# Reshaping a nanobody interface on a DUF5659 protein

The surface this nanobody covers combines strands, their neighbouring loops and a helical face. It belongs to a DUF5659 domain-containing protein from Lachnospiraceae, and the sequence shown may be one domain of it.

Target: MVSSNITGKKYDPASVAYIANIKQSYLYLRNNANLLDILYTNTKSGSLVFVFEKNDQLKELYELWNRHELV

Starting nanobody: EVQLVESGGGLVQAGGSLRLSCAASGRLDDIVAMGWFRQAPGKERTFVARIQLVVGVTYYADSVKGRFTISRDNAKNTVYLQMNSLKPEDTAIYYCAAGEASFGEDDFDYWGQGTQVTVSS

The predicted pose of the binder on its target:
Amino acid sequence: MVSSNITGKKYDPASVAYIANIKQSYLYLRNNANLLDILYTNTKSGSLVFVFEKNDQLKELYELWNRHELV
Amino acid sequence: EVQLVESGGGLVQAGGSLRLSCAASGRLDDIVAMGWFRQAPGKERTFVARIQLVVGVTYYADSVKGRFTISRDNAKNTVYLQMNSLKPEDTAIYYCAAGEASFGEDDFDYWGQGTQVTVSS
Repeated sequence: MVSSNITGKKYDPASVAYIANIKQSYLYLRNNANLLDILYTNTKSGSLVFVFEKNDQLKELYELWNRHELV
Repeated sequence: EVQLVESGGGLVQAGGSLRLSCAASGRLDDIVAMGWFRQAPGKERTFVARIQLVVGVTYYADSVKGRFTISRDNAKNTVYLQMNSLKPEDTAIYYCAAGEASFGEDDFDYWGQGTQVTVSS
């Protein structure tokens, strides 16, 4: 378990979803996905990764995103 | 778009080792997981190993635990599969995969062309 300094929530890093796409993360949040953390990474192109609870709601949002239907 | 290129396949004796490489290129900003799958002749493609690129957590199919190790080189956008104690049952085409968000073992968005691994008795 780790604790987020951003949200104050605890989570298992092996049991969560990581999303680097900013628009995708925004749309997940707009649709009430449970944000657990935001991480800074040493990637070339961007530094923020959004951490979400893995559940049936998030799977539905992921499927909508992949079909270009998430609003 | 993301391109994945596998290398390192070949013919090896049972009990031997091989190391597969997967070089990723293109738009990698959204890639959060990479993994390996394999397909034996006449069989469906099956999961082998996955690594979460953000925190480095690894997952393995039961059939390869303790023998195979997935690892990464962030500087080269490359993922490796170290295969030790190889058995004839490991003979397959090995595919690299990458995902923008993965909820299961087979939920990957991009796939490589595959590299053949043949383990002889």

Every structure and every effect on binding described here is computed, not measured. Numbering runs sequentially along each chain rather than following an antibody scheme.

At the start, the binder's CDR1 reaches target Asn21 and Ser45, CDR2 gathers around target Tyr18, and CDR3 lies against target Leu58 and Tyr62. Each variant is built on the running best and compared with it.

## The strand around target Tyr18

In D30N+Q52I+S102A, the binder replaces Asp30, which hydrogen-bonds to target Asn21, Gln52, which rests on target Tyr18, and Ser102, which grazes target Lys54. The variant is predicted to perform far better than the starting design and becomes the running best. Asn30 lies against target Ala20, Ile52 rests on Tyr18, and Ala102 both touches Tyr18 and makes a backbone-to-backbone hydrogen bond with it. Nonpolar neighbours probably suit that ring, though no single replacement can be credited.

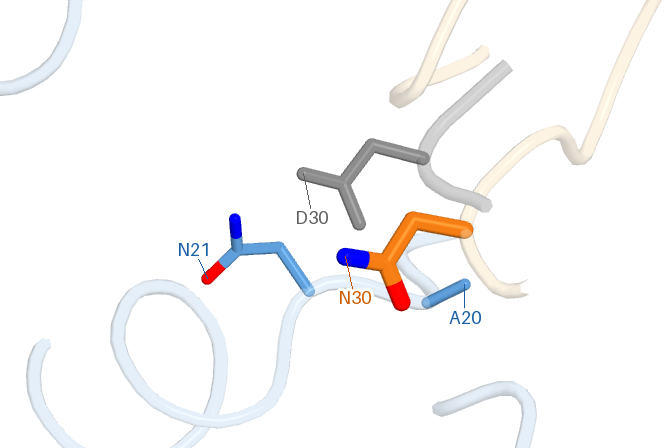
D30N beside target Ala20 and Asn21, with the old side chain gray, the new one orange and target residues blue. The close-ups each come from a single predicted structure, whose polar contacts are dashed; only those that persist from model to model count as bonds in the text.

I52Y+Y59E+E100S changes Ile52, on target Tyr18, along with Tyr59 and Glu100, which here only brush target Ala14 and the stretch from Tyr18 to Asn21, respectively. Its predicted effect is to reduce binding sharply. No reliable complex emerges, so crowding by Tyr52 is only one possible cause.

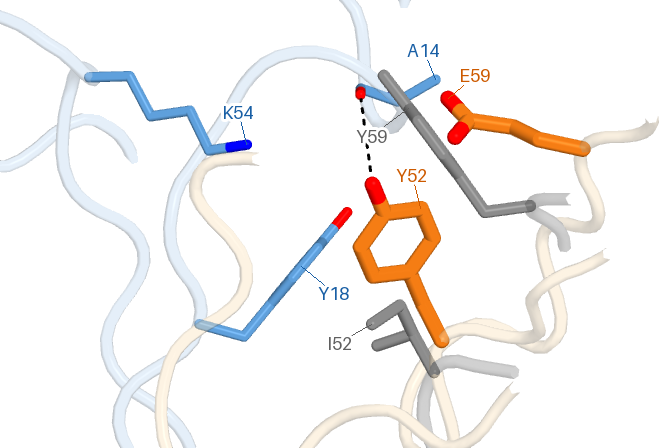
I52Y and Y59E with target Ala14, Tyr18 and Lys54.

V32L+V55S+A102D+F103M alters Val32, Val55 and Ala102, which all touch target Tyr18, and Phe103, which lies on target Leu58, Lys59 and Tyr62. Together they are expected to weaken binding greatly. The binder cannot be placed with confidence. Polar Ser55 and charged Asp102 may be poor substitutes for the ring's nonpolar neighbours.

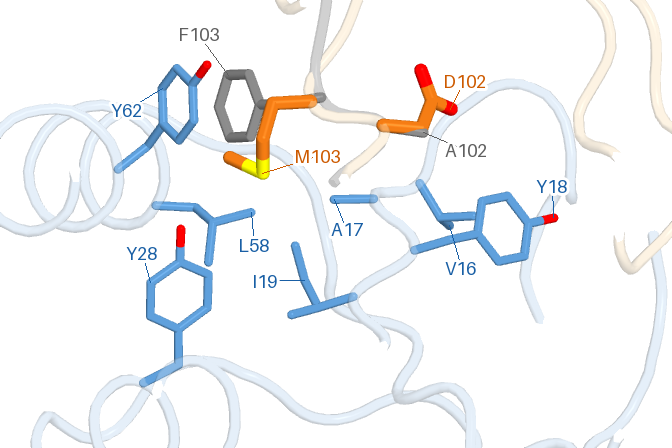
F103M and A102D with target Ala17, Tyr18, Leu58 and Tyr62.

## The helical face and its surroundings

F103M now replaces that same phenylalanine alone. Modeling suggests that the binder retains its affinity, and the running best stays. Met103 touches target Ala17, Ile19, Leu58 and Tyr62 and keeps the backbone hydrogen bond to target Lys54. A flexible hydrophobic chain can apparently stand in for the ring, which points to the other replacements in the preceding loss.

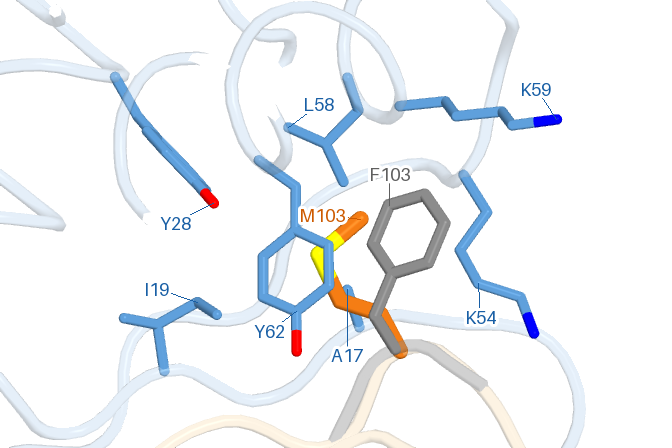
F103M among target Ala17, Ile19, Leu58 and Tyr62.

A101Q lengthens a residue that only skims target Tyr18, Ile19, Gln24 and Tyr62. The complex is predicted to form more readily, and Gln101 is carried forward. It hydrogen-bonds to target Gln24 and Asn66 while lying against Tyr62. Glutamine's amide can both donate and accept hydrogen bonds, and probably reaches polar partners that alanine cannot.

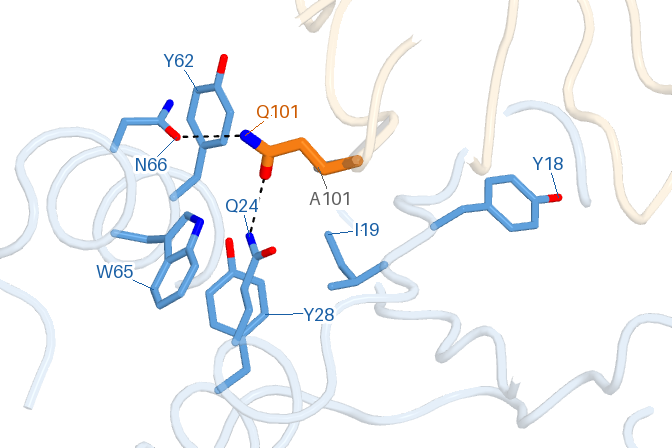
A101Q with target Gln24, Tyr62 and Asn66.

N30D+I52F+Y59L+E100R replaces Asn30 on target Ala20, Ile52 on target Tyr18, Tyr59, now hydrogen-bonded to the backbone of target Ala14, and the loosely engaged Glu100. With these in place, the binder is predicted to underperform the running best by a wide margin. Phe52 touches Ala14 and Tyr18, and Arg100 gains a backbone bond with Ala20. However, Asp30 and Leu59 hardly reach the target, and Gln101 loses its bond to target Asn66. Those lost contacts plausibly outweigh the new ones.

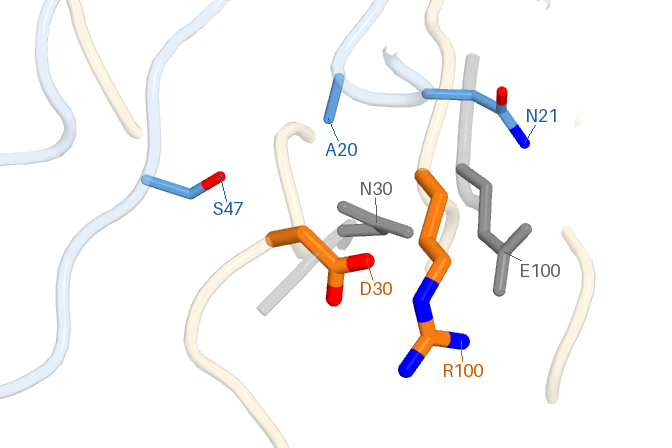
E100R and N30D near target Ala20, Asn21 and Ser47.

D29E+F103S+D107P changes Asp29, linked by a backbone hydrogen bond to target Ser47, Phe103 on the helical face, and Asp107, which hydrogen-bonds to target Tyr62. In the prediction, this variant performs far worse than the running best. Glu29 keeps its bond, but Ser103 touches only target Ala17, and Pro107 scarcely meets Tyr62. Losing both hydrophobic bulk and a hydrogen-bond acceptor probably undermines CDR3's hold.

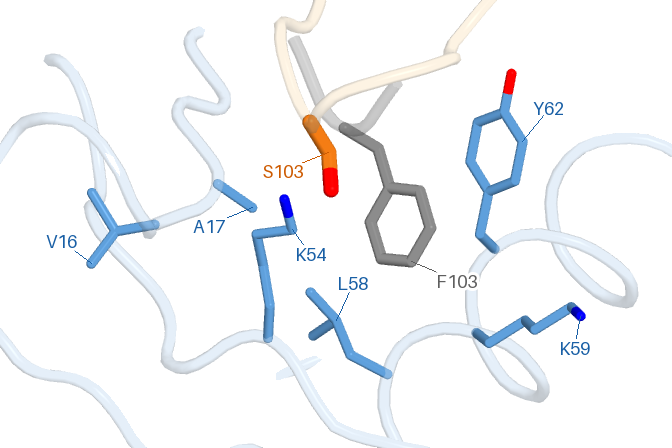
F103S with target Ala17, Lys54, Leu58 and Tyr62.

## The patch at target Leu39 and the helix at Leu58

V54I enlarges a binder residue that rests on target Leu39, Thr41 and Val49. It does essentially nothing to predicted binding and is not kept. Ile54 meets the same residues, so the patch seems to accept either branched side chain.

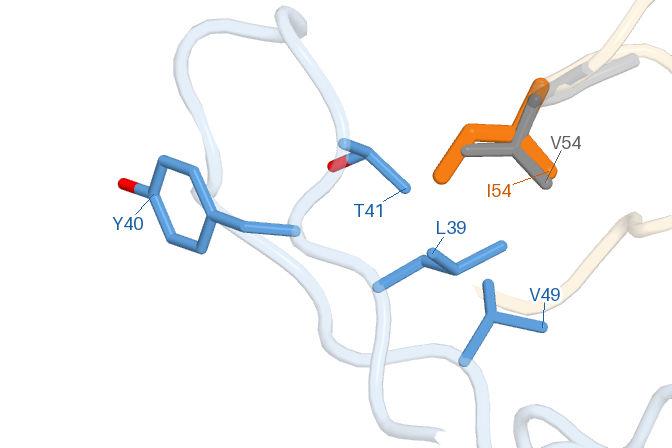
V54I with target Leu39, Thr41 and Val49.

N30S+V55L+F103W+D107E replaces Asn30 on target Ala20, Val55 on target Tyr18, and Phe103 and Asp107, both against target Tyr62. The computed effect is to weaken binding severely. Leu55 adds target Leu39 and Glu107 keeps its hydrogen bond, but Ser30 makes only faint contact, Trp103 no longer sits on Tyr62, and Gln101 releases target Asn66. Tryptophan may be too broad for this site, although it is not tested alone.

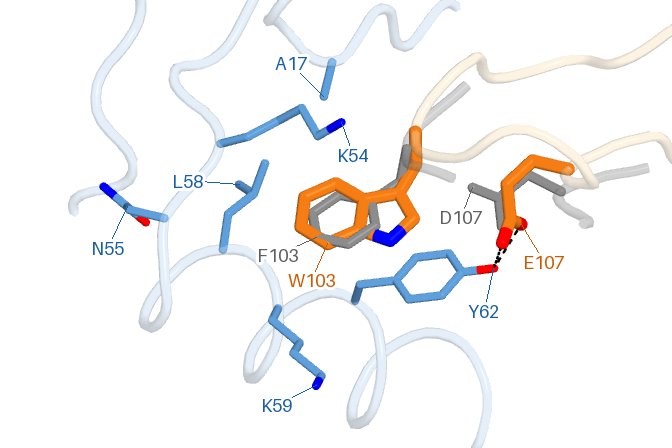
F103W and D107E with target Lys54, Leu58, Lys59 and Tyr62.

F103Y adds a hydroxyl to the ring lying on target Lys54, Leu58, Lys59 and Tyr62. Modeling suggests that the binder gains affinity, and Tyr103 joins the running best. Its partners and its backbone bond to Lys54 are unchanged, so the contacts do not explain the gain. A polar tip might suit a site bordered by lysines.

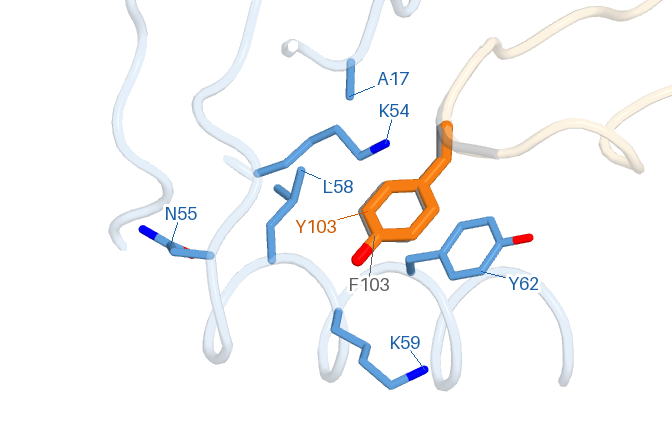
F103Y with target Lys54, Leu58, Lys59 and Tyr62.

V54I returns in this new background, where Val54 still touches target Leu39, Thr41 and Val49. The complex is expected to form about as readily as before, and valine stays. Ile54 now also reaches target Tyr40, a reminder that an extra contact need not bring a benefit.

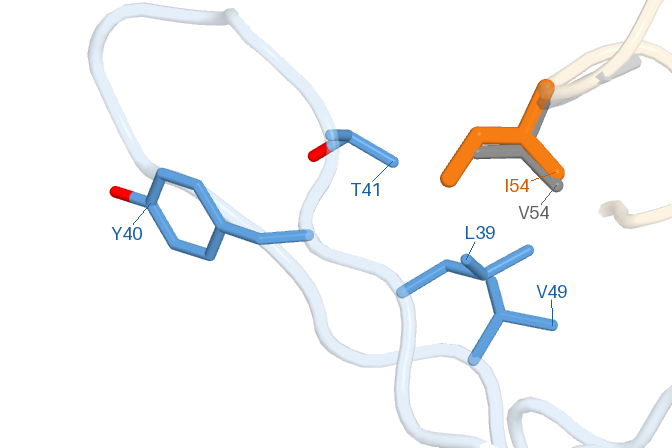
V54I with target Leu39, Tyr40, Thr41 and Val49.

V55F+Y59F+Y103M+D107E changes Val55 on target Tyr18, Tyr103 on the helical face, and Tyr59 and Asp107, which hydrogen-bond to target Ala14 and Tyr62, respectively. So changed, the binder is predicted to underperform the running best. Phe55 spreads across target Val2, Tyr11, Pro13, Tyr18 and Leu39, but binder Val54 leaves target Thr41 and Val49. Phe59 and Glu107 lack their predecessors' hydrogen bonds. Met103 probably contributes to the loss too, since methionine only matched phenylalanine, which tyrosine surpassed.

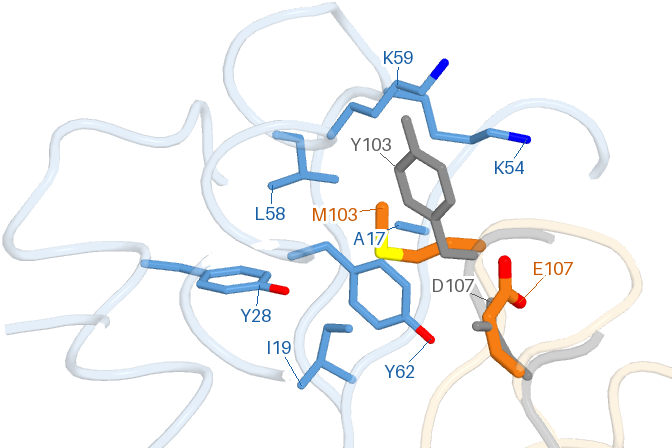
Y103M and D107E with target Ala17, Ile19, Leu58 and Tyr62.

## The strand surface and the loops flanking it

I52W puts a large aromatic where isoleucine rests on target Tyr18. This variant is predicted to perform far worse than the running best. Trp52 still touches Tyr18, but binder Val54 shifts off target Leu39 and Thr41, and binder Val32 leaves target Ala20. The bulk probably displaces its neighbours, consistent with the losses in the variants carrying Tyr52 or Phe52.

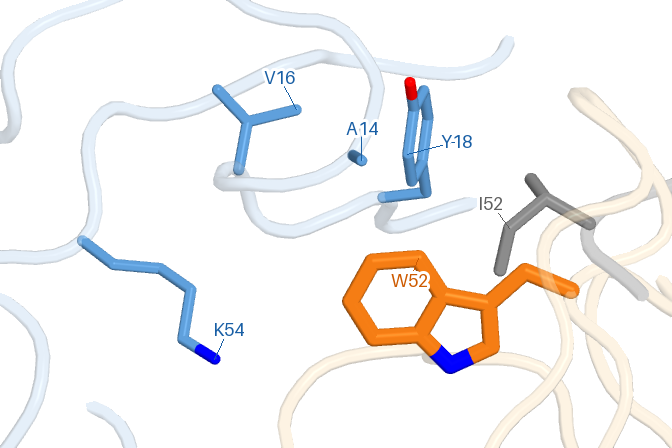
I52W with target Ala14, Val16, Tyr18 and Lys54.

A33V+V54I+G104S+D106N combines a change at Val54, on the target's Leu39 patch, with changes at Ala33, Gly104 and Asp106, none of which touches the target steadily. Its predicted effect is to improve binding, and the whole set is carried forward. Ile54 again adds target Tyr40, Ser104 brushes target Tyr62, and Val33 and Asn106 remain without lasting contacts. Because V54I alone was neutral, the other replacements or the combination probably matter, perhaps through loop shape or reduced negative charge. The contacts cannot settle this.

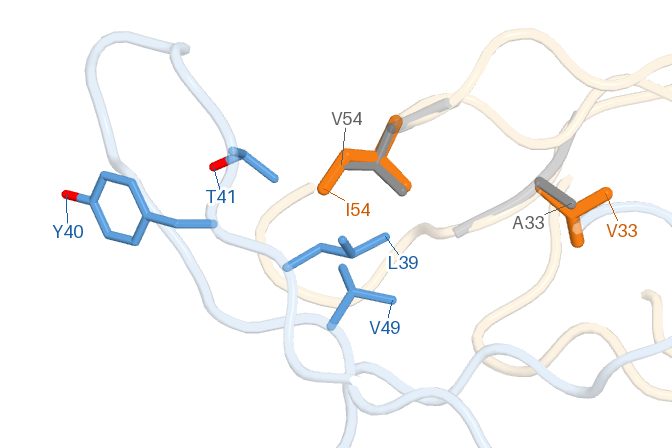
V54I and A33V with target Leu39, Tyr40, Thr41 and Val49.

D29S+I52R+A102S+S104I replaces Asp29 at target Ser47, Ile52 and Ala102 on target Tyr18, and Ser104 near target Tyr62. The set is expected to weaken binding drastically. No dependable binding arrangement is found. A long, charged arginine may fit poorly where compact isoleucine sat, but the cause is not isolated.

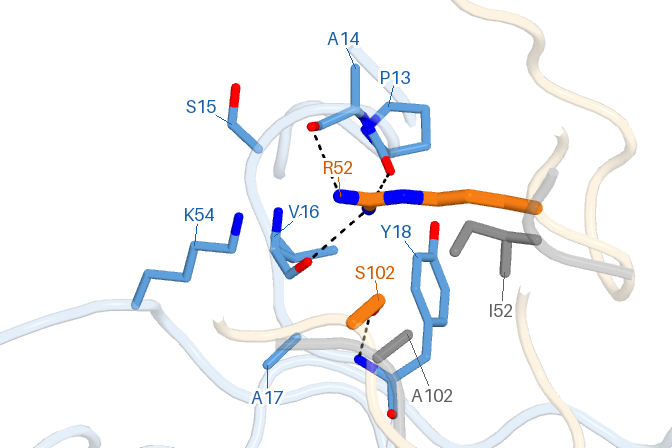
I52R and A102S with target Ala14, Val16, Ala17 and Tyr18.

V32I+I54F+A102K+S104I enlarges Val32, on target Ala20 and Val49, Ile54 on the Leu39 patch, Ala102 on target Tyr18, and Ser104 near target Tyr62. Modeling suggests that the binder loses much of its affinity. Its position is again too uncertain to read contacts. Crowding is plausible, particularly at binder position 102, where the two backbones were close enough to hydrogen-bond.

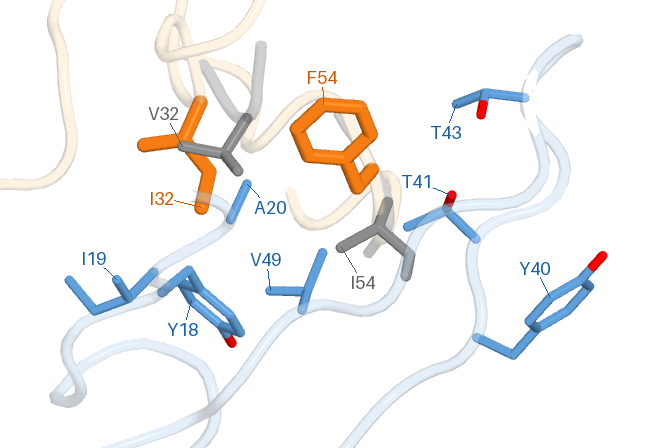
I54F and V32I with target Tyr18, Ala20, Thr41 and Val49.

## Polar contacts at target Tyr62 and Ser47

D107T replaces the aspartate that lies against target Tyr62 and hydrogen-bonds to it. The complex is predicted to form less readily. Thr107 preserves both interactions, while binder Ile54 loses target Tyr40, so the contacts offer little explanation. A short carboxylate may be a better partner for the tyrosine hydroxyl than a neutral alcohol is.

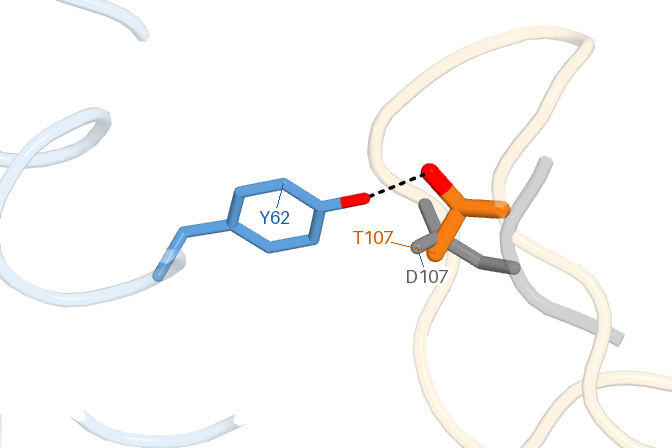
D107T beside target Tyr62.

D29S changes a residue linked to target Ser47 by a backbone hydrogen bond. With it in place, the binder is predicted to match the running best, and Asp29 stays. Ser29 keeps the bond, which apparently depends little on the side chain. This replacement is therefore unlikely to explain the earlier loss in the variant that included it.

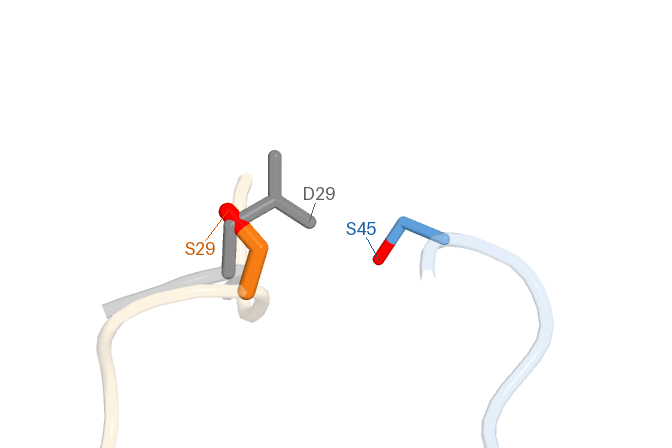
D29S near target Ser45.

## What this surface asks of a binder

The best design overall carries D30N+A33V+Q52I+V54I+A101Q+S102A+F103Y+G104S+D106N. It is predicted to bind far better than the starting nanobody, with a confidently modelled interface.

Best design: EVQLVESGGGLVQAGGSLRLSCAASGRLDNIVVMGWFRQAPGKERTFVARIILIVGVTYYADSVKGRFTISRDNAKNTVYLQMNSLKPEDTAIYYCAAGEQAYSENDFDYWGQGTQVTVSS

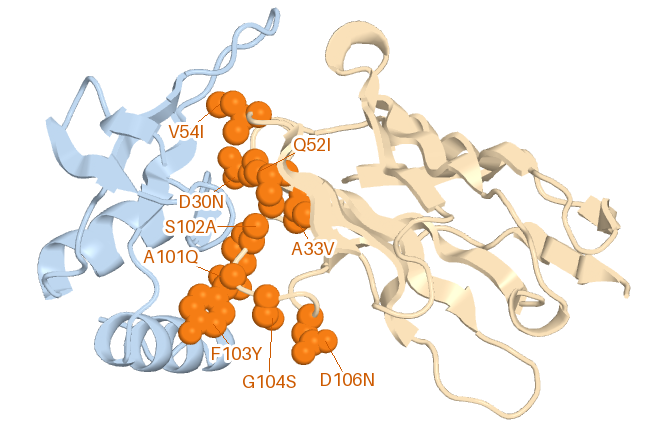
The whole final complex, with the target pale blue, the binder pale orange and side chains that differ from the start as orange spheres.

On the strand surface, the predictions favor compact nonpolar side chains. Binder Ile52, Val55 and Ala102 surround target Tyr18, with Ala102 also bonding to its backbone. Binder Val32 covers target Ala20 and Val49, and either valine or isoleucine at binder position 54 suits the Leu39 patch. Binder Val57 and Tyr59 hold the loop at target Ala14, the tyrosine through a backbone-directed hydrogen bond.

On the helical face, they favor glutamine at binder position 101 to reach target Gln24 and Asn66, tyrosine at 103 over phenylalanine or methionine, and aspartate at 107 beside target Tyr62. Binder position 29 accepts aspartate or serine.

The clearest things to avoid are tryptophan at binder position 52 and threonine at 107, each predicted to harm binding on its own. Other aromatics or arginine at 52, charged residues at 102, and serine or tryptophan at 103 also look unfavorable, although that evidence comes only from combined replacements.